# Shaping a minibinder against a bacterial phage-related protein

The target, a phage-related protein from bacteria, presents a mostly helical surface where nonpolar side chains lie among charged ones. A binder has to cover the greasy patches without burying charges that lack partners. All the structures and binding outcomes here come from computation, and none from measurement.

Target sequence: MKWSITFYNVNVQQEIRSWPVGIHADFLRLVQLLEEFGMDLRMPHSRAMGKGLFELRCKGSEGIGRAFYCTVKGQNIVILHSFIKKTQETPAKELRTAQKRLKEVKNG

Starting 77-residue binder, the first working design: EERVSLSLYLRVLRRMKRRFRRRKRSYSREDLERAAEEMLRELEEELRRRGLPNPENIEEARVYAEALAEQLEREQQ

Computed backbone of the complex, before any changes:
């Protein structure tokens, strides 16, 4: 079973491509797993955040990246928001942005 | 404003990984550099086929080619 993966907008795509090479490479590895497994992808690769929101857990020698995603109809996944994790805590602002975009793509 | 899409990258990446996995050996630094060069060549050909070989897309292709080398290095550890 194969899932289609798109970005919420070009800014999300550009943000992830600007990641340090090790973190970006891990993102691409995890997205290949997402293509294959979709909703079956679990820890440590993905974390369920509740209410249909999921988080890809990317890491490299340079640090940690997070990419929030959701599923939409027709076996499609949308990467909603991304950030480089600079502290151990996830900033509430990043989660709020992802949650807002989740509602937008689910209601549209 | 079409750019190197994620689906394009993933197709080329699968092809390149299959090619390198068939070689069945550990990768030297020189091998990893060659892998990145091969992937860049593959992406450039795909961009040309699609009518998108502008400098911005070529630079993006370099980013993805470098990511292949990083993935191969990590996988052998």
């Amino acid at each position: 079973m194969k899932w289609s993966i798109t970005f919420y907008n070009v800014n999300v795509q550009q943000e992830i491509r600007s990641w340090p090479v090790g973190i970006h490479a891990d993102f691409l590895r995890l997205v290949q797993l997402l293509e294959e497994f979709g909703m079956d992808l679990r820890m440590p690769h993905s974390r369920a955040m509740g209410k249909g929101l999921f988080e890809l857990r990317c890491k490299g020698s340079e640090g940690i990246g997070r990419a929030f995603y959701c599923t939409v109809k027709g076996q499609n996944i949308v990467i909603l928001h991304s950030f480089i994790k600079k502290t151990q805590e996830t900033p509430a602002k990043e989660l709020r942005t992802a949650q807002k975009r989740l509602k937008e793509v689910k209601n549209g | 404003e079409e750019r190197v899409s994620l689906s394009l990258y993933l197709r080329v990446l699968r092809r390149m990984k299959r090619r390198f996995r068939r070689r069945k050996r550990s990768y030297s630094r020189e091998d990893l550099e060659r892998a990145a060069e091969e992937m860049l060549r593959e992406l450039e050909e795909e961009l040309r086929r699609r009518g998108l070989p502008n400098p911005e897309n070529i630079e993006e292709a370099r980013v993805y080619a470098e990511a292949l080398a990083e993935q191969l290095e990590r996988e052998q550890q």

## R to E at position 3, E to L at position 60

Can the binder reverse a loop charge and lose another in helix 3? The pair is predicted to be strongly deleterious, leaving no reliable pose. Binder R3 only grazes target Q14, but E60 forms a salt bridge with target R17 that leucine cannot replace.

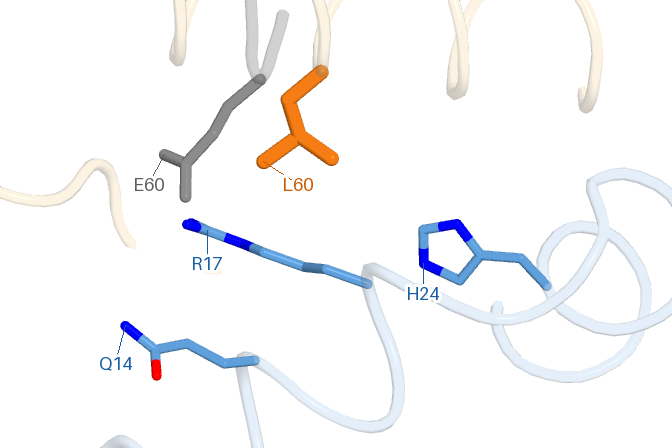
E to L at position 60, old side chain gray and new orange, with target Q14, R17 and H24 in blue. In every panel, a dashed line is a polar contact in that particular model; the text follows the consensus of the predictions, so the two can differ.

## E to Q at position 1, E to L at position 60

What if that leucine accompanies a different loop substitution? This too is predicted to be strongly deleterious, with docking unresolved. Binder E1 has no steady contact, so suspicion falls on the lost salt bridge, though neither mutant isolates it.

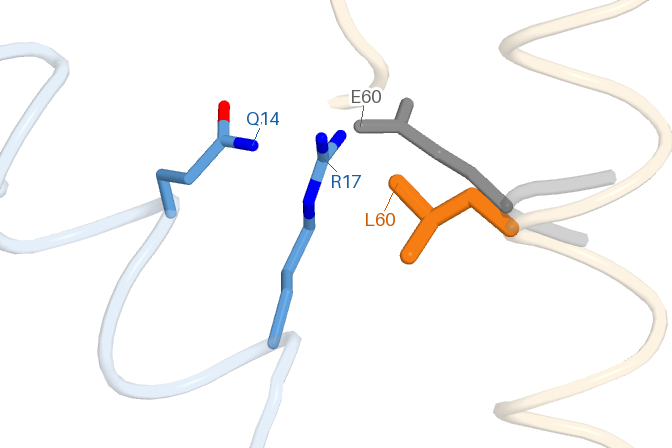
E to L at position 60, beside target Q14 and R17.

## L to M at position 6, E to W at position 66

Do methionine in helix 1 and tryptophan in helix 3 help? Together they are predicted to be highly deleterious. Binder L6 nestles against target I5, F7 and V31, while E66 brushes target V21. Added flexibility or bulk could explain the mutant's uncertain placement.

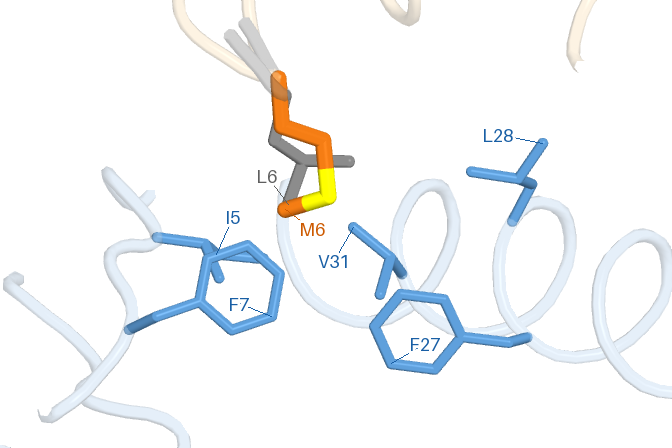
L to M at position 6, with target I5, F7 and V31.

## Y to F at position 9

Does one hydroxyl on helix 1 matter? Removing it is predicted to be strongly deleterious, and no convincing pose remains. Binder Y9 has no steady target partner, so the contacts do not explain this.

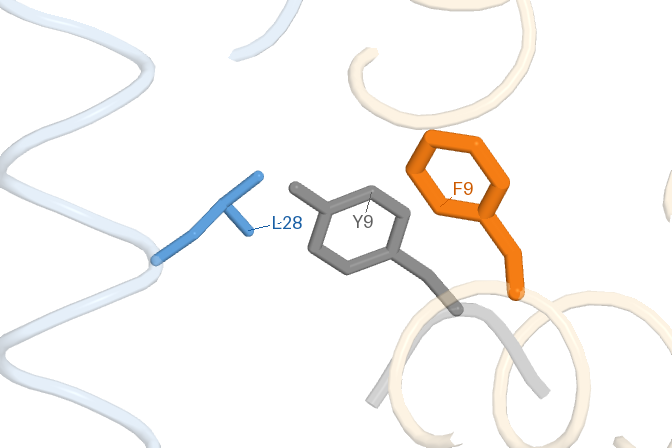
Y to F at position 9, overlaid on the earlier pose with target L28.

## L to N at position 10, R to L at position 74

Can helix 1 gain polarity while helix 3 loses it? The combination is predicted to be severely deleterious, without a dependable pose. Binder L10 lies against target V31, Q32 and E35, while R74 bonds to target G22's backbone and pairs with target D26. Losing either the packing or the polar bonds could be responsible.

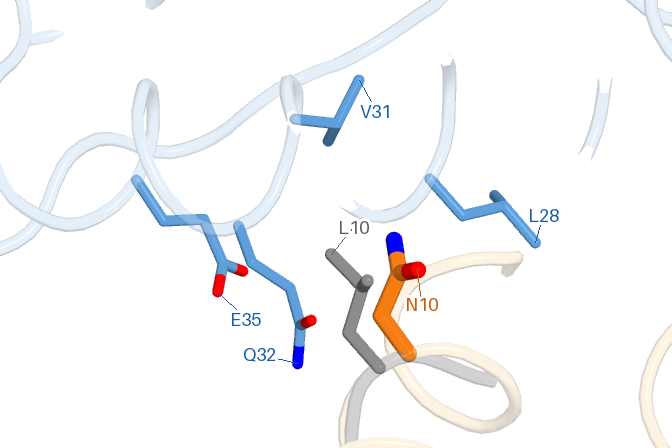
L to N at position 10, overlaid on the earlier pose with target V31, Q32 and E35.

## L to S at position 13, E to Q at position 70

How do two neutral polar replacements fare? They are predicted to be strongly deleterious, and docking becomes uncertain. Binder L13 in helix 1 meets target Q32, and E70 in helix 3 meets target G22 and A25. Serine may be too short, but its effect is not isolated.

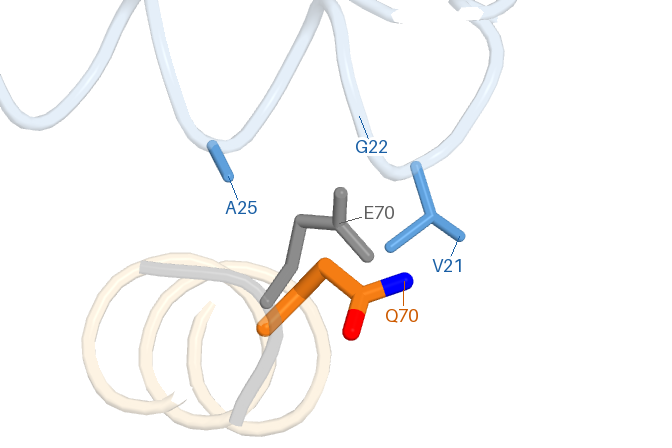
E to Q at position 70, with target V21, G22 and A25.

## V to A at position 63, Q to I at position 71

What if helix 3 loses both a branch and an amide? This mutant is predicted to be beneficial and becomes the working design. Binder A63 rests against target R17, which V63 only skimmed. Binder I71 keeps contact with target A25 while giving up glutamine's hydrogen bond to its backbone. A closer nonpolar fit at either position may account for the gain.

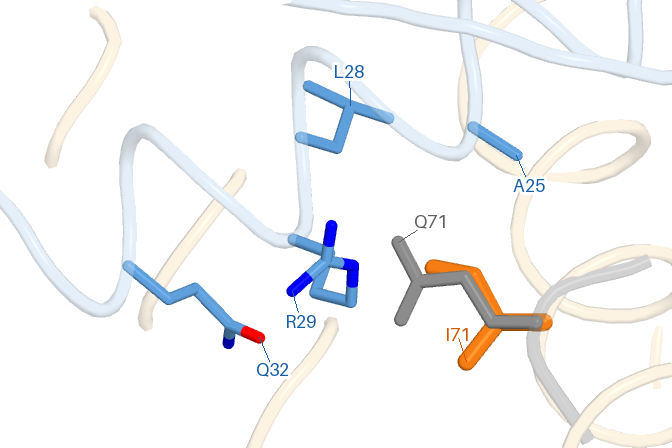
Q to I at position 71, with target A25, L28 and R29.

## E to Y at position 66, E to D at position 70

Does helix 3 accept a ring and a shorter acid? The pair is predicted to be strongly deleterious. Binder Y66 gains packing against target V21, but the pose shifts. Where E70 covered target V21, G22 and A25, D70 sits near target D26, probably repelling it. Binder E60 also loses a hydrogen bond to target Q13.

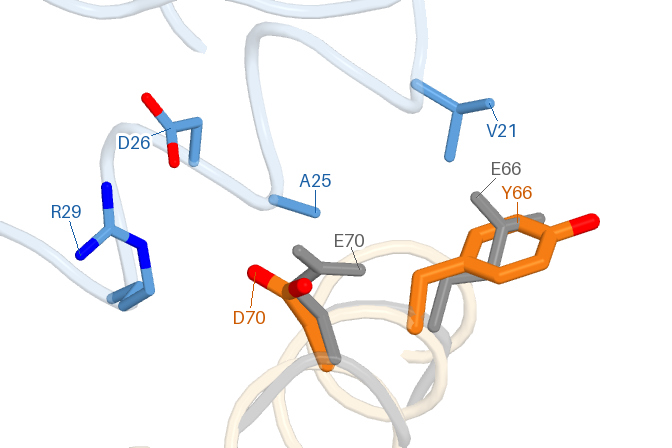
E to Y at position 66 and E to D at position 70, with target V21 and D26 and the old binder overlaid on the new pose.

## R to P at position 14

Can helix 1 take a proline? It is predicted to be highly deleterious, with no credible pose. The salt bridge from binder R14 to target E35 disappears, and proline may also distort the helix.

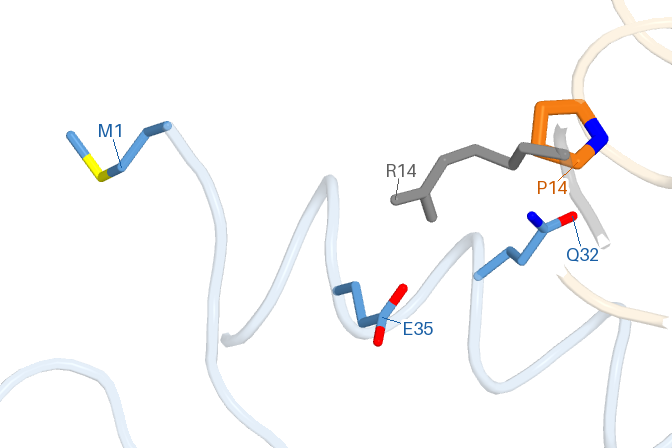
R to P at position 14, with target Q32 and E35.

## S to L at position 7, A to Q at position 63

Would longer side chains on helices 1 and 3 help? These are predicted to be strongly deleterious, leaving placement unresolved. Binder S7 scarcely reaches target E35, whereas A63 already meets target R17, so glutamine may crowd that spot.

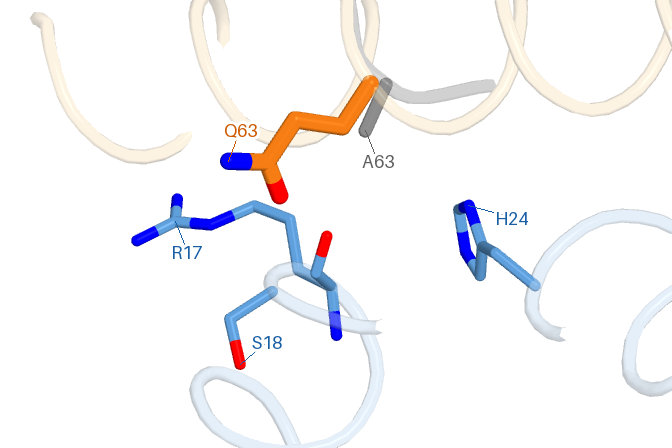
A to Q at position 63, overlaid on the earlier pose with target R17 and H24.

## A to Y at position 63

What about enlarging this alanine alone? Tyrosine is predicted to be severely deleterious. No trustworthy pose survives, suggesting too little room for a ring beside target R17.

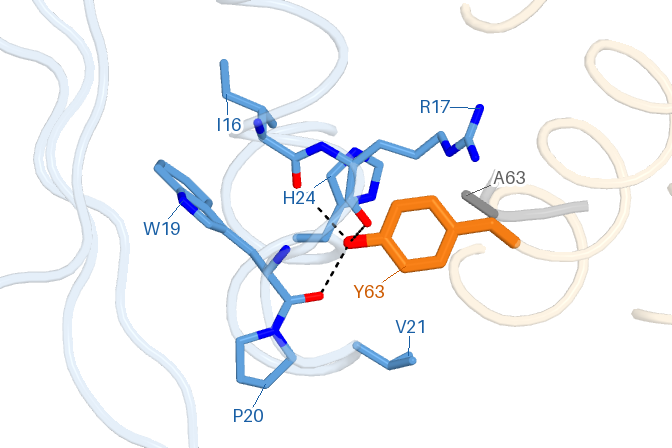
A to Y at position 63, with target R17, V21 and H24.

## E to F at position 56, A to H at position 63

Does a smaller ring work alongside phenylalanine in helix 3? This mutant is also predicted to be strongly deleterious. Binder H63 adds hydrogen bonds to target H24 and the backbone of target R17. However, F56 trades glutamate's hydrogen bonds with target Q14 and R17 for contact with target Q13. The new bonds may not repay that loss or histidine's bulk.

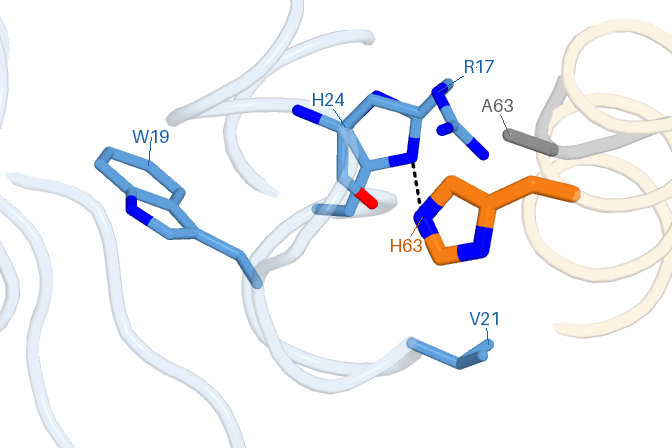
A to H at position 63, with target R17 and H24.

## R to K at position 11

Does exchanging positive side chains in helix 1 matter? The substitution is predicted to be neutral and is not kept. Neither residue steadily touches the target.

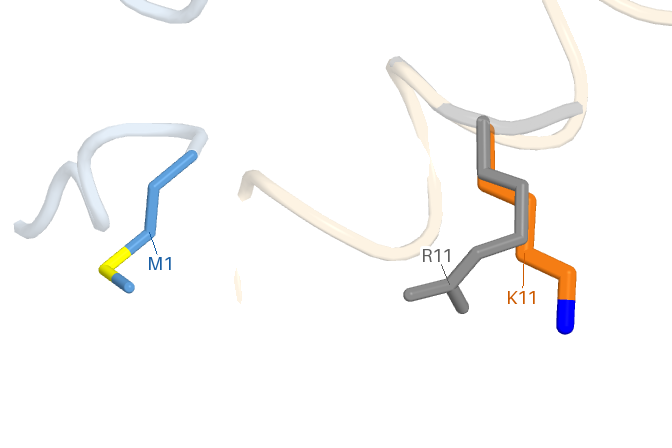
R to K at position 11, with target M1.

## L to Y at position 10

Can a ring replace this leucine? The substitution is predicted to be strongly deleterious, without a reliable pose. Binder L10 fits against target V31 and E35, where tyrosine may be too large.

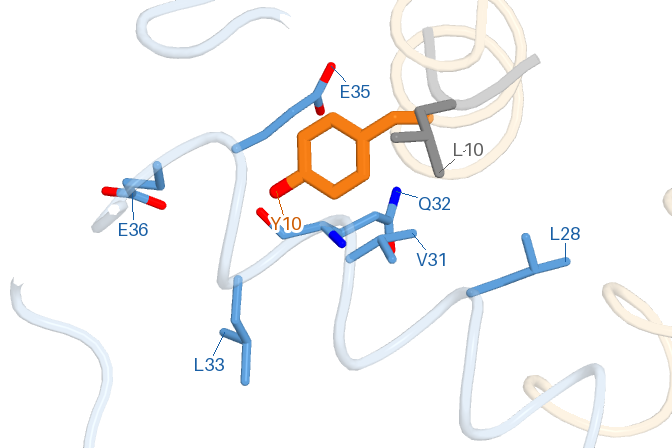
L to Y at position 10, overlaid on the earlier pose with target V31 and E35.

## L to R at position 6

How does a charge fare here? Arginine is predicted to be highly deleterious, leaving docking in doubt. Target I5, F7 and V31, leucine's nonpolar neighbours, probably offer no compensation for burying a charge.

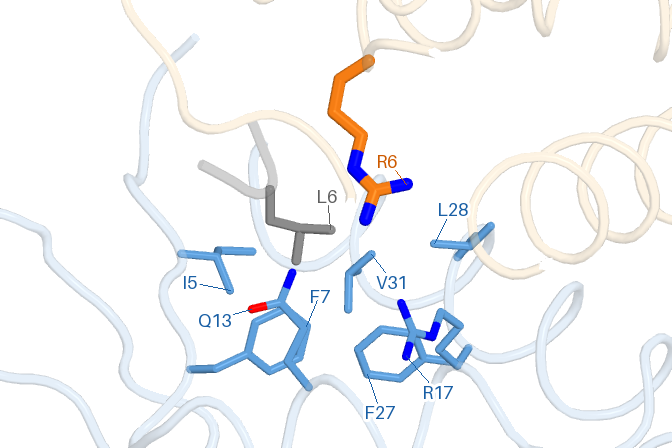
L to R at position 6, overlaid on the earlier pose with target I5, F7 and V31.

## Y to V at position 64

What happens when helix 3 gives up a ring? Valine is predicted to be strongly beneficial and joins the working design. Binder Y64 touched target H24 and L28, while V64 keeps only the latter. Elsewhere, binder R3 gains a hydrogen bond to target Q13, and E56 meets target V10, suggesting that less bulk lets the binder seat better.

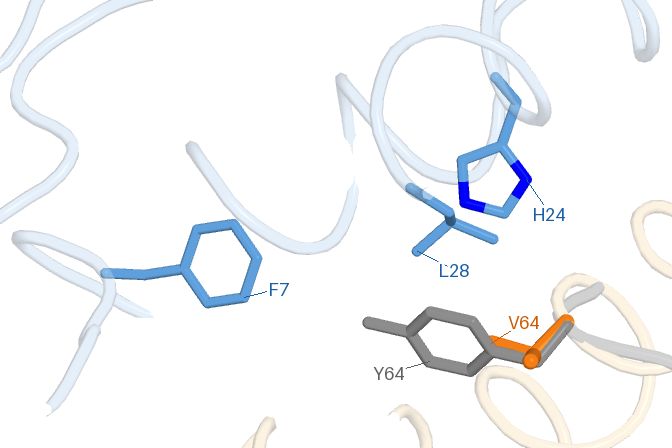
Y to V at position 64, with target H24 and L28.

## F to M at position 20

Does removing a ring from helix 1 do likewise? This is predicted to be neutral and is not carried forward. Neither side chain makes a lasting target contact.

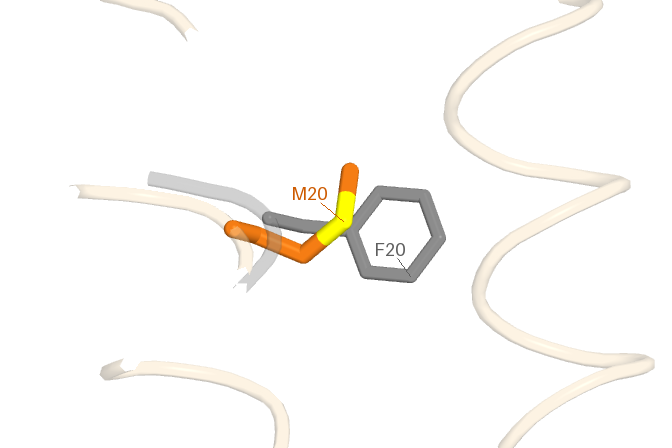
F to M at position 20, with no target residue close enough to draw.

## K to L at position 17, A to G at position 67

Can helix 1 shed a charge and helix 3 a methyl group? The pair is predicted to be neutral, so the working design stands. Binder position 17 grazes target Q32 either way. Glycine loosens contact with target A25, perhaps offset by binder E59 reaching target R17.

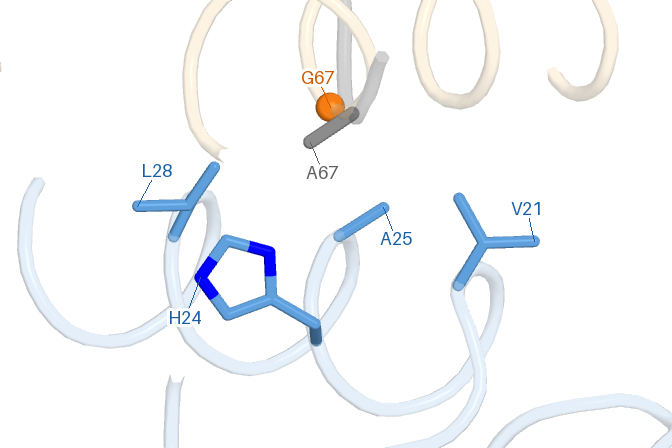
A to G at position 67, with target A25 and L28.

## What this target wants from a binder

The best design carries V to A at position 63, Y to V at position 64 and Q to I at position 71, together predicted to be strongly beneficial relative to the start.

Final sequence: EERVSLSLYLRVLRRMKRRFRRRKRSYSREDLERAAEEMLRELEEELRRRGLPNPENIEEARAVAEALAEILEREQQ

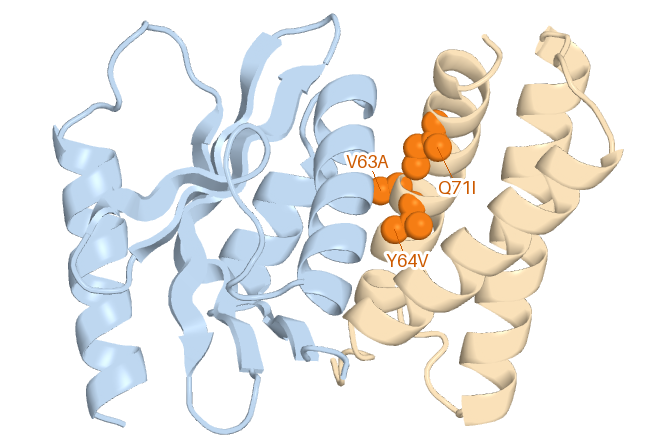
The final complex, target pale blue and binder pale orange, with side chains that differ from the start as orange spheres.

On binder helix 1, the predictions favor leucines: L6 against target I5 and F7, L10 against target V31, and L13 against target L28. Around them they favor keeping complementary charges, with binder R14 facing target E35 and binder E56 and E60 facing target R17. Binder R3 and R74 add hydrogen bonds, while E70 reaches across target V21, G22 and A25.

On helix 3, they favor compact nonpolar residues at positions 63 and 64, accompanied by I71. They disfavor bulk at 63, charge at 6, a ring at 10, proline at 14 and, for reasons the contacts leave open, removing the hydroxyl of binder Y9.